# Design review: a minibinder against a Wzt C-terminal domain

The target was a Wzt C-terminal domain-containing protein from Verrucomicrobiota, possibly represented by a single domain: MQPNRILPDLQSSLVCQDVRQEANGNLILIGIMQFIPVPETPVTAAQLLVFNRWCAGVGQFTDTVRIVAPDSSTVVAKSDLKFVLQHPHSCATNVNVIRNLEFKVPGVYFVEVLVDDVLKLRYPLPVAIPQKQAPPGAQPPAAGTPPGQ

The starting design was a 75-residue minibinder: SLEKILRGEPIESKEEAEKVVRYKTNFDIDFIDLLAQFKAPNGIVLAVDIYFKDGSEPELYFIYVTKEELREIFG

This is the structural model for those sequences.
């Protein structure tokens, strides 16, 4: 079988807290993340969203997001979404939802974005324990002094 | 959406997260930003930036909330 298709270009990929849709169909990206603060490791994040915008292709495709451990080879999570581009001026906007993502260690994780198993982008997603945080699972002090004093 | 949260699904709104943070703290909070949510054995942990009414620099907090507390807040 020889499909007549054009692989799309990845216009953008962003790790977000949330994506909302306006009544007119436009999207609002909320909480574009540069790093993930964690209280400890190992820890399981309930959800992570990866927004991908694909352009300049024709055909049917699978958008794949992989989260790769700091060893640069172990895949710790994966999401697949099918999408269609009918003509070269079309774009597709995909929101990949990864649930129950375990971070076993702090460090520089990677987001890998693929279309039909072709790697299009690999970018860092640092995961860090901030130095001045409360212990994980601890209840905050009931009468604590606000930070910055 | 209490049933979803108790099953371990994320808190979906900033307003719900803020309600939790206000229940768990005595800070004079202006508003919060919800950064992440983590599973814990009998509840969840919220990673939040807290913005204070006195204009102090915002600061990151991890807020642990139990399933029992979630029932009290949202029940």
């Amino acid at each position: 079988m020889q499909p007549n298709r054009i692989l799309p270009d990845l216009q953008s990929s962003l790790v977000c807290q949330d994506v909302r849709q306006e009544a007119n169909g436009n999207l609002i990206l909320i909480g574009i993340m540069q790093f993930i603060p964690v209280p400890e490791t190992p820890v399981t994040a309930a959800q992570l969203l990866v927004f991908n915008r694909w352009c300049a292709g024709v055909g049917q495709f699978t958008d794949t997001v992989r989260i790769v451990a700091p060893d640069s080879s172990t895949v710790v999570a994966k999401s697949d979404l099918k999408f269609v581009l009918q003509h070269p001026h079309s774009c597709a906007t995909n929101v990949n939802v990864i649930r129950n993502l375990e971070f076993k260690v702090p460090g520089v994780y990677f987001v890998e974005v693929l279309v039909d198993d072709v790697l299009k982008l690999r970018y860092p997603l640092p995961v860090a324990i901030p130095q001045k945080q409360a212990p994980p699972g601890a209840q905050p002090p009931a009468a604590g002094t606000p930070p910055g004093q | 959406s209490l049933e979803k949260i108790l099953r371990g699904e994320p808190i979906e709104s900033k307003e719900e997260a803020e309600k939790v943070v206000r229940y768990k703290t005595n800070f004079d909070i202006d508003f919060i930003d919800l950064l992440a949510q983590f599973k814990a054995p009998n509840g969840i942990v919220l990673a939040v930036d807290i913005y204070f009414k006195d204009g102090s620099e915002p600061e990151l907090y991890f807020i642990y909330v139990t399933k029992e507390e979630l029932r009290e807040i949202f029940g």

The site combined a target strand, V43 to L48, with a neighboring nonpolar loop segment, P37, V38 and P39, and nearby P130. The binder's first strand paired with the target strand through backbone hydrogen bonds, while its third strand lay against the prolines. All structures and outcomes here were computed, and binding was never measured. Each candidate was compared with the reference, the best design up to that point.

## The face against the target's prolines

A47V, in the binder's second strand, ranked far lower than the starting design. The alanine had only grazed target P37, and with valine the binder could not be placed reliably. There may have been too little room for a branched side chain.

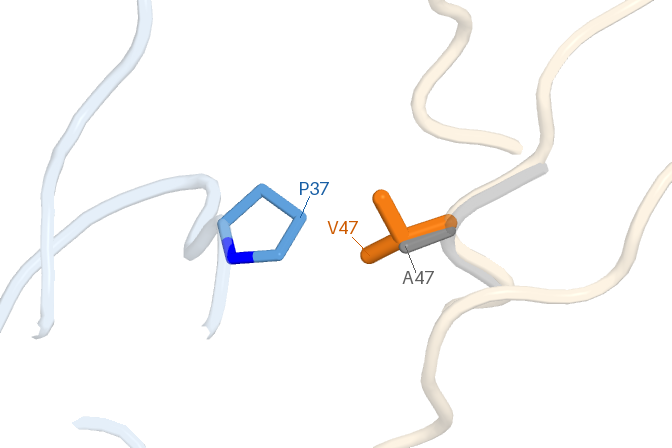
A47V laid onto the earlier pose near target P37, with the old side chain gray, the new one orange and the target blue. Each close-up shows one of several predicted models, with close polar atoms joined by dashes; the discussion ignores those that don't recur across predictions.

E12Q/F62I was predicted to impair binding severely. Binder loop residue E12 had made a backbone hydrogen bond to target R20, while F62, in the third strand, had covered target P37, V38, P39, P130 and Q133. No dependable complex emerged. Losing the broad ring seemed the likelier cause, although the pair did not separate the effects.

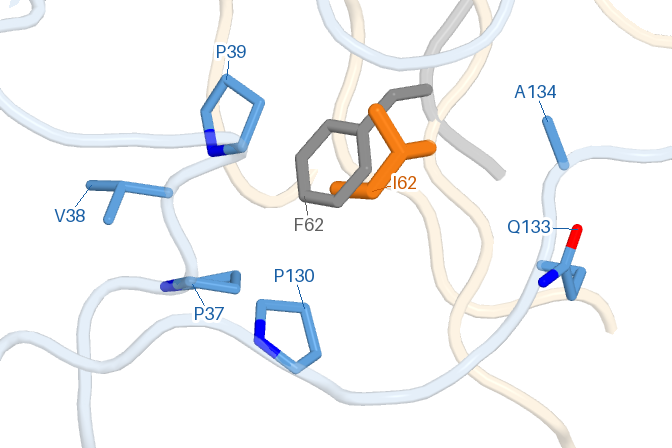
F62I with target P37, V38, P39, P130 and Q133.

A40K/Y64L ranked higher and became the reference. In a binder loop, A40 had lacked a steady contact, whereas lysine formed a salt bridge with target E40. Binder Y64, in the third strand, had rested on target G137, which leucine only brushed, and binder K39 gained contact with target A46. The new charge pair was a plausible source of the gain, but neither mutation was tried alone.

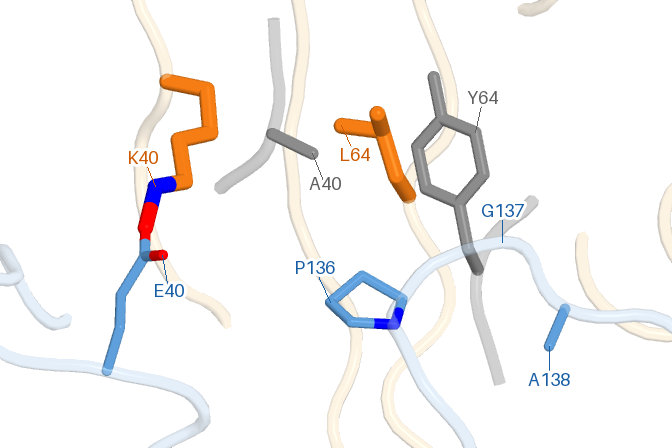
Y64L and A40K with target E40, P136, G137 and A138.

## The paired strand and the neighboring rings

K24N/F38S was computed to be highly unfavorable. Binder K24, in the second helix, had no lasting target contact, but F38, in the first strand, had nestled among target V38, P39, V43, T44 and A45. The candidate had no reliable binding arrangement, probably because a small, polar serine could not fill that largely nonpolar space.

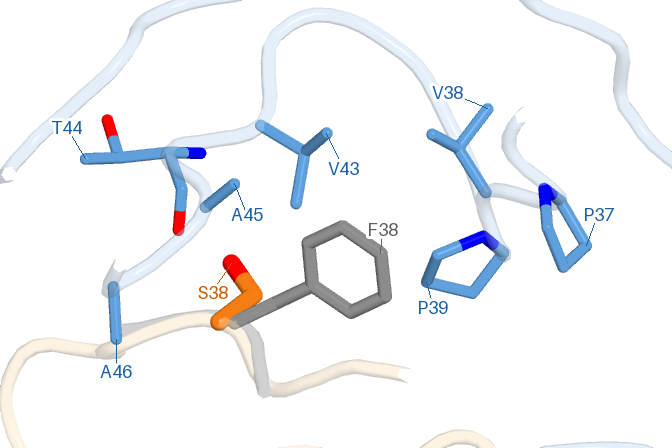
F38S laid onto the earlier pose, with target V38, P39, V43, T44 and A45.

F38Y/F62Y ranked much worse. Each binder ring gained only a hydroxyl group, yet the prediction no longer settled on a complex. A hydroxyl needs room and, when buried, a hydrogen-bond partner, so one or both may have fitted poorly around target V38 and P39.

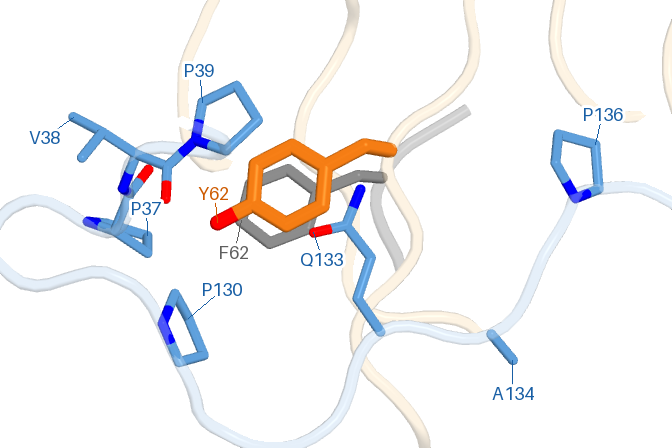
F62Y with target P37, V38, P39, P130 and Q133.

K39S/F62L was predicted to diminish binding. In the binder's first strand, serine kept the backbone pairing with target T44 but lost lysine's packing against T44 and A46 and its hydrogen bond to N100. Leucine held target P39 and P130 while giving up P37, V38 and Q133. The binder shifted and made new contacts through its Q37, F38 and V45, which apparently did not compensate.

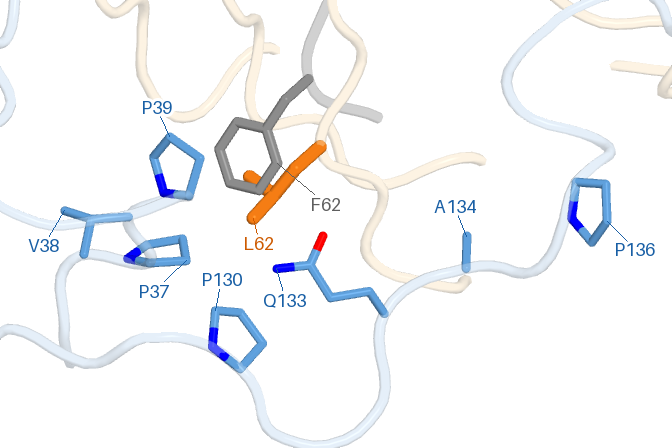
F62L with target P37, V38, P39, P130 and Q133.

## The binder's outer loop and second helix

E12Q alone ranked level with the reference. Binder E12 had no steady contact in this reference, and glutamine merely skimmed target Q47. This pointed to F62I as the damaging half of the earlier pair, although the background had since changed.

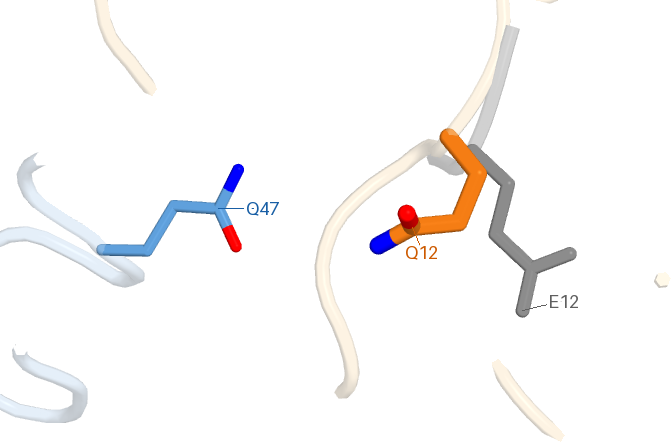
E12Q beside target Q47.

K24M left predicted binding essentially unchanged and was not kept. Neither lysine nor methionine engaged the target steadily from this helix position. That tolerance supported, without proving, the view that F38S had caused the drop in K24N/F38S.

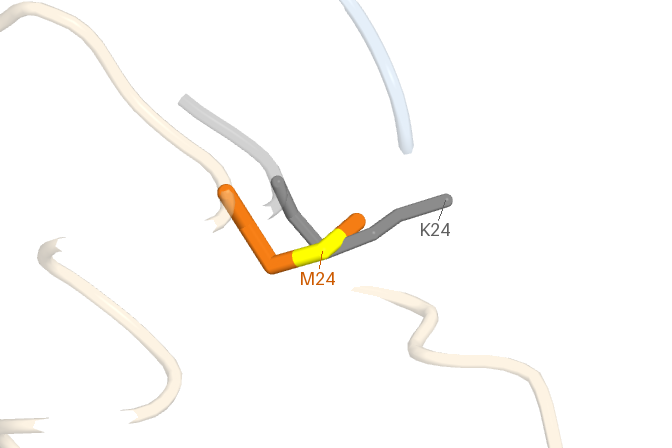
K24M, with no target residue near enough to be drawn.

## Side chains of the first and third strands

F38S/L64R ranked far lower. Binder L64 had made only a glancing contact with target G137, whereas F38 had spanned the target's loop and strand. As in the earlier candidate containing F38S, no trustworthy placement was found. The shared serine was the natural suspect, though arginine could have contributed.

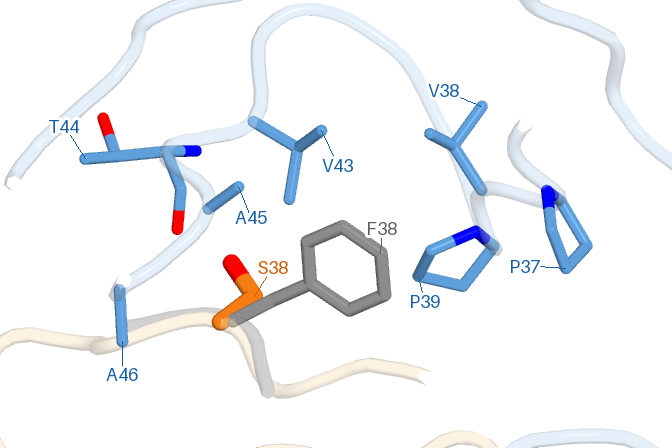
F38S superimposed on the earlier pose, with target V38, P39, V43, T44 and A45.

For F27Y/F62N, the computed effect was strongly unfavorable. Binder loop residue 27 traded packing against target P140 for faint contacts with P135 and A138. Asparagine at binder position 62 retained only target P39, as might be expected of a short, polar group on a proline surface. The binder moved, bringing its F38 against target I36 and P37 and its V45 against target P39.

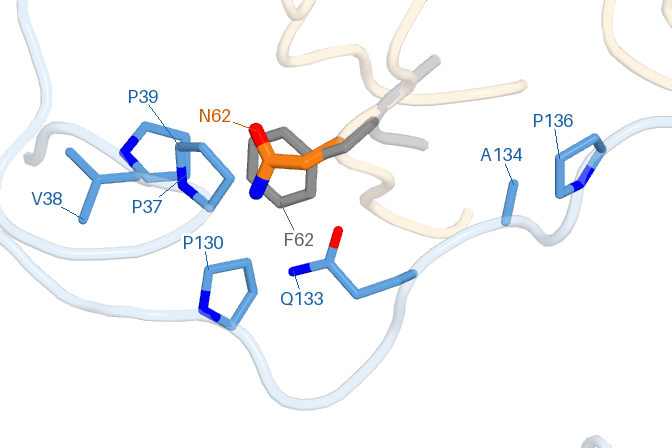
F62N with target P37, V38, P39, P130 and Q133.

F38Y/Y61M ranked about the same as the reference, which was retained. Binder Y38 lost packing against target T44 but kept the other contacts and formed a hydrogen bond to the backbone of target P37. In the third strand, methionine touched target A134 as tyrosine had. A hydroxyl could thus find a partner at position 38, which cast suspicion on F62Y in the double-tyrosine candidate.

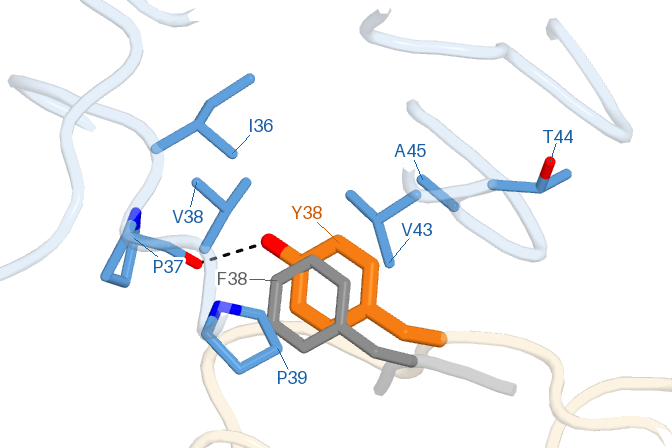
F38Y with target P37, V38, P39, V43, T44 and A45.

L35M/F38Y was also computed to be neutral and was not adopted. Binder L35, in the first strand, had lightly touched target Q17, M33 and P37, while methionine settled against P37. Although the binder shifted, its Y38 made the same hydrogen bond, again suggesting that tyrosine was acceptable here without offering a clear advantage.

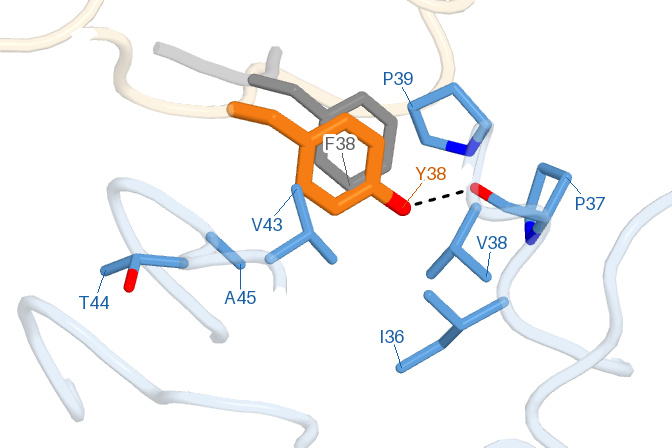
F38Y among target I36, P37, V38, P39, V43 and A45.

F38L/K39F was predicted to diminish binding sharply. Leucine kept the ring's contacts except target T44. Phenylalanine at binder position 39 preserved the backbone pairing and the packing against target T44 and A46, but lay against N100 without a hydrogen bond. A less filled pocket and the missing polar bond may both have mattered, though these modest contact changes did not fully explain so large a drop.

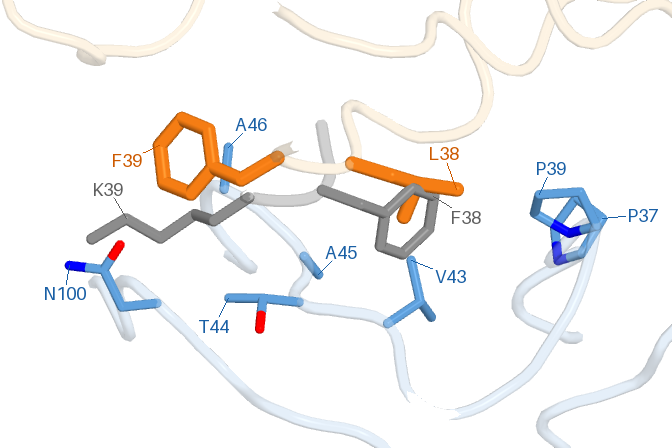
F38L and K39F with target P39, V43, T44, A45, A46 and N100.

K39Q/F62V ranked far worse. In the reference, binder K39 had gripped the target strand and N100, and binder F62 had covered the prolines; with both replaced, the binder's position became uncertain. Valine was probably too small to stand in for the ring, while glutamine's share remained unknown.

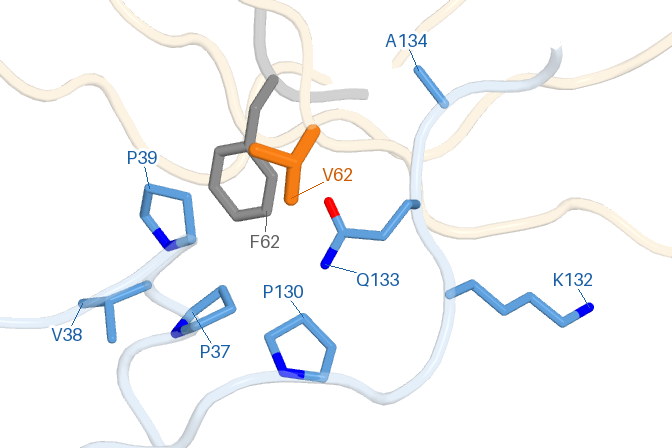
F62V with target P37, V38, P39, P130 and Q133.

T25I/K39E was predicted to impair binding. Binder loop position 25 had no steady target contact before or after. Glutamate kept the backbone pairing and the packing against target T44 and A46 but lost the hydrogen bond to N100. That loss or the reversed charge was a likely explanation, although an indirect effect of T25I could not be excluded.

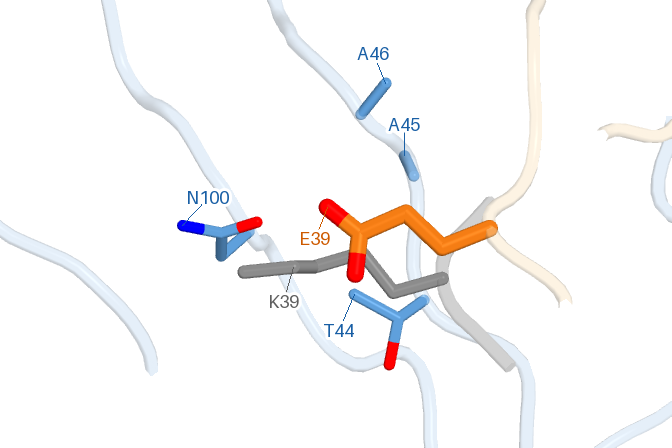
K39E with target T44, A45, A46 and N100.

## The patch at target M33 and I36

A36L was predicted to improve binding and was carried forward. Alanine, in the binder's first strand, had made no steady contact, whereas leucine reached target M33 and I36. As the only mutation, it could be credited with the gain, which probably came from burying nonpolar surface beyond the reach of a methyl group.

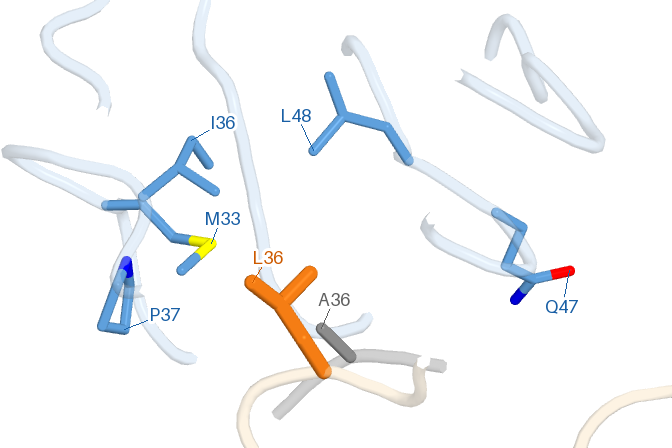
A36L with target M33, I36, P37, Q47 and L48.

## The third strand and target P37 to E40

I44M/L64Y ranked better and became the reference. Binder position 44, in the second strand, had no steady target contact with either residue. The restored Y64 formed a hydrogen bond to target E40, whereas leucine, like the original tyrosine, had rested on G137. The binder shifted, and its Y61 gained contact with target A138. These interactions may have explained the gain, but methionine could have helped indirectly.

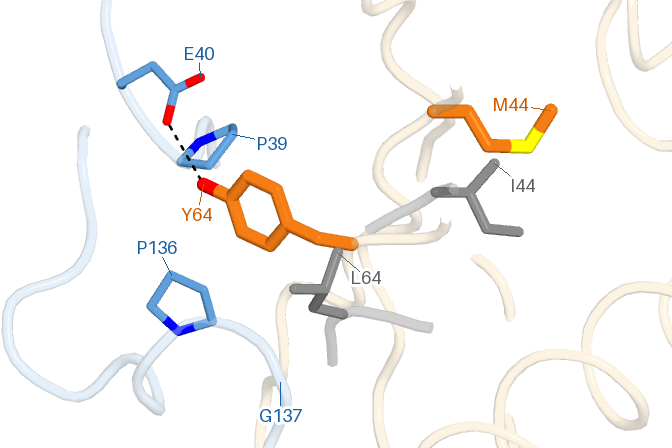
L64Y and I44M with target P39, E40, P136 and G137.

F62Q/Y64D was computed to be very unfavorable. Glutamine touched target P39 and Q133 but gave up P37, V38 and P130. Aspartate lost the hydrogen bond to target E40 and may have been repelled by its like charge. The binder also moved, and its Y61 left target A138, so the losses extended along the third strand.

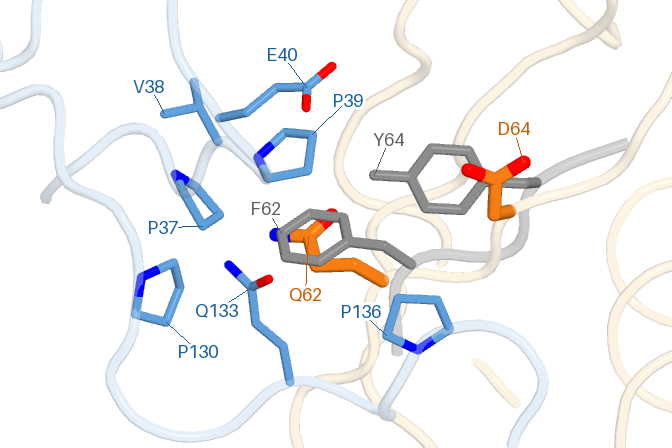
F62Q and Y64D with target P37, V38, P39, E40, P130 and Q133.

## The whole interface

The best design carried A36L/A40K/I44M, with position 64 returned to tyrosine. It ranked far higher than the start, and its interface was predicted with confidence.

Its sequence was: SLEKILRGEPIESKEEAEKVVRYKTNFDIDFIDLLLQFKKPNGMVLAVDIYFKDGSEPELYFIYVTKEELREIFG

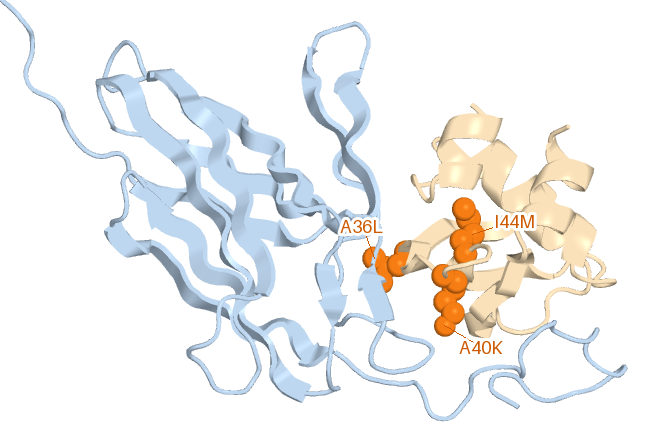
The final complex, with the target pale blue, the binder pale orange and side chains that differ from the start as orange spheres.

The predictions favored a binder strand whose Q37 and K39 backbones paired with target A46 and T44, supported by aromatic rings against the target's P37 to P39 loop. Binder position 38 suited phenylalanine and appeared to tolerate tyrosine. Position 62 favored phenylalanine: every candidate that replaced it ranked lower, although each carried a second mutation. Leucine at binder position 36, covering target M33 and I36, was the only improvement isolated by a single mutation.

Around this nonpolar center, the predictions favored long side chains that donate hydrogen bonds: binder K39 toward target N100, and binder K40 and Y64 toward target E40, all inferred from paired mutations. Binder positions 12 and 24 tolerated the single mutations tried. The modelled results argued against valine at binder position 47 and, less directly, against removing the ring at 38, substituting F62, replacing K39, or placing an acidic residue at 64 near target E40.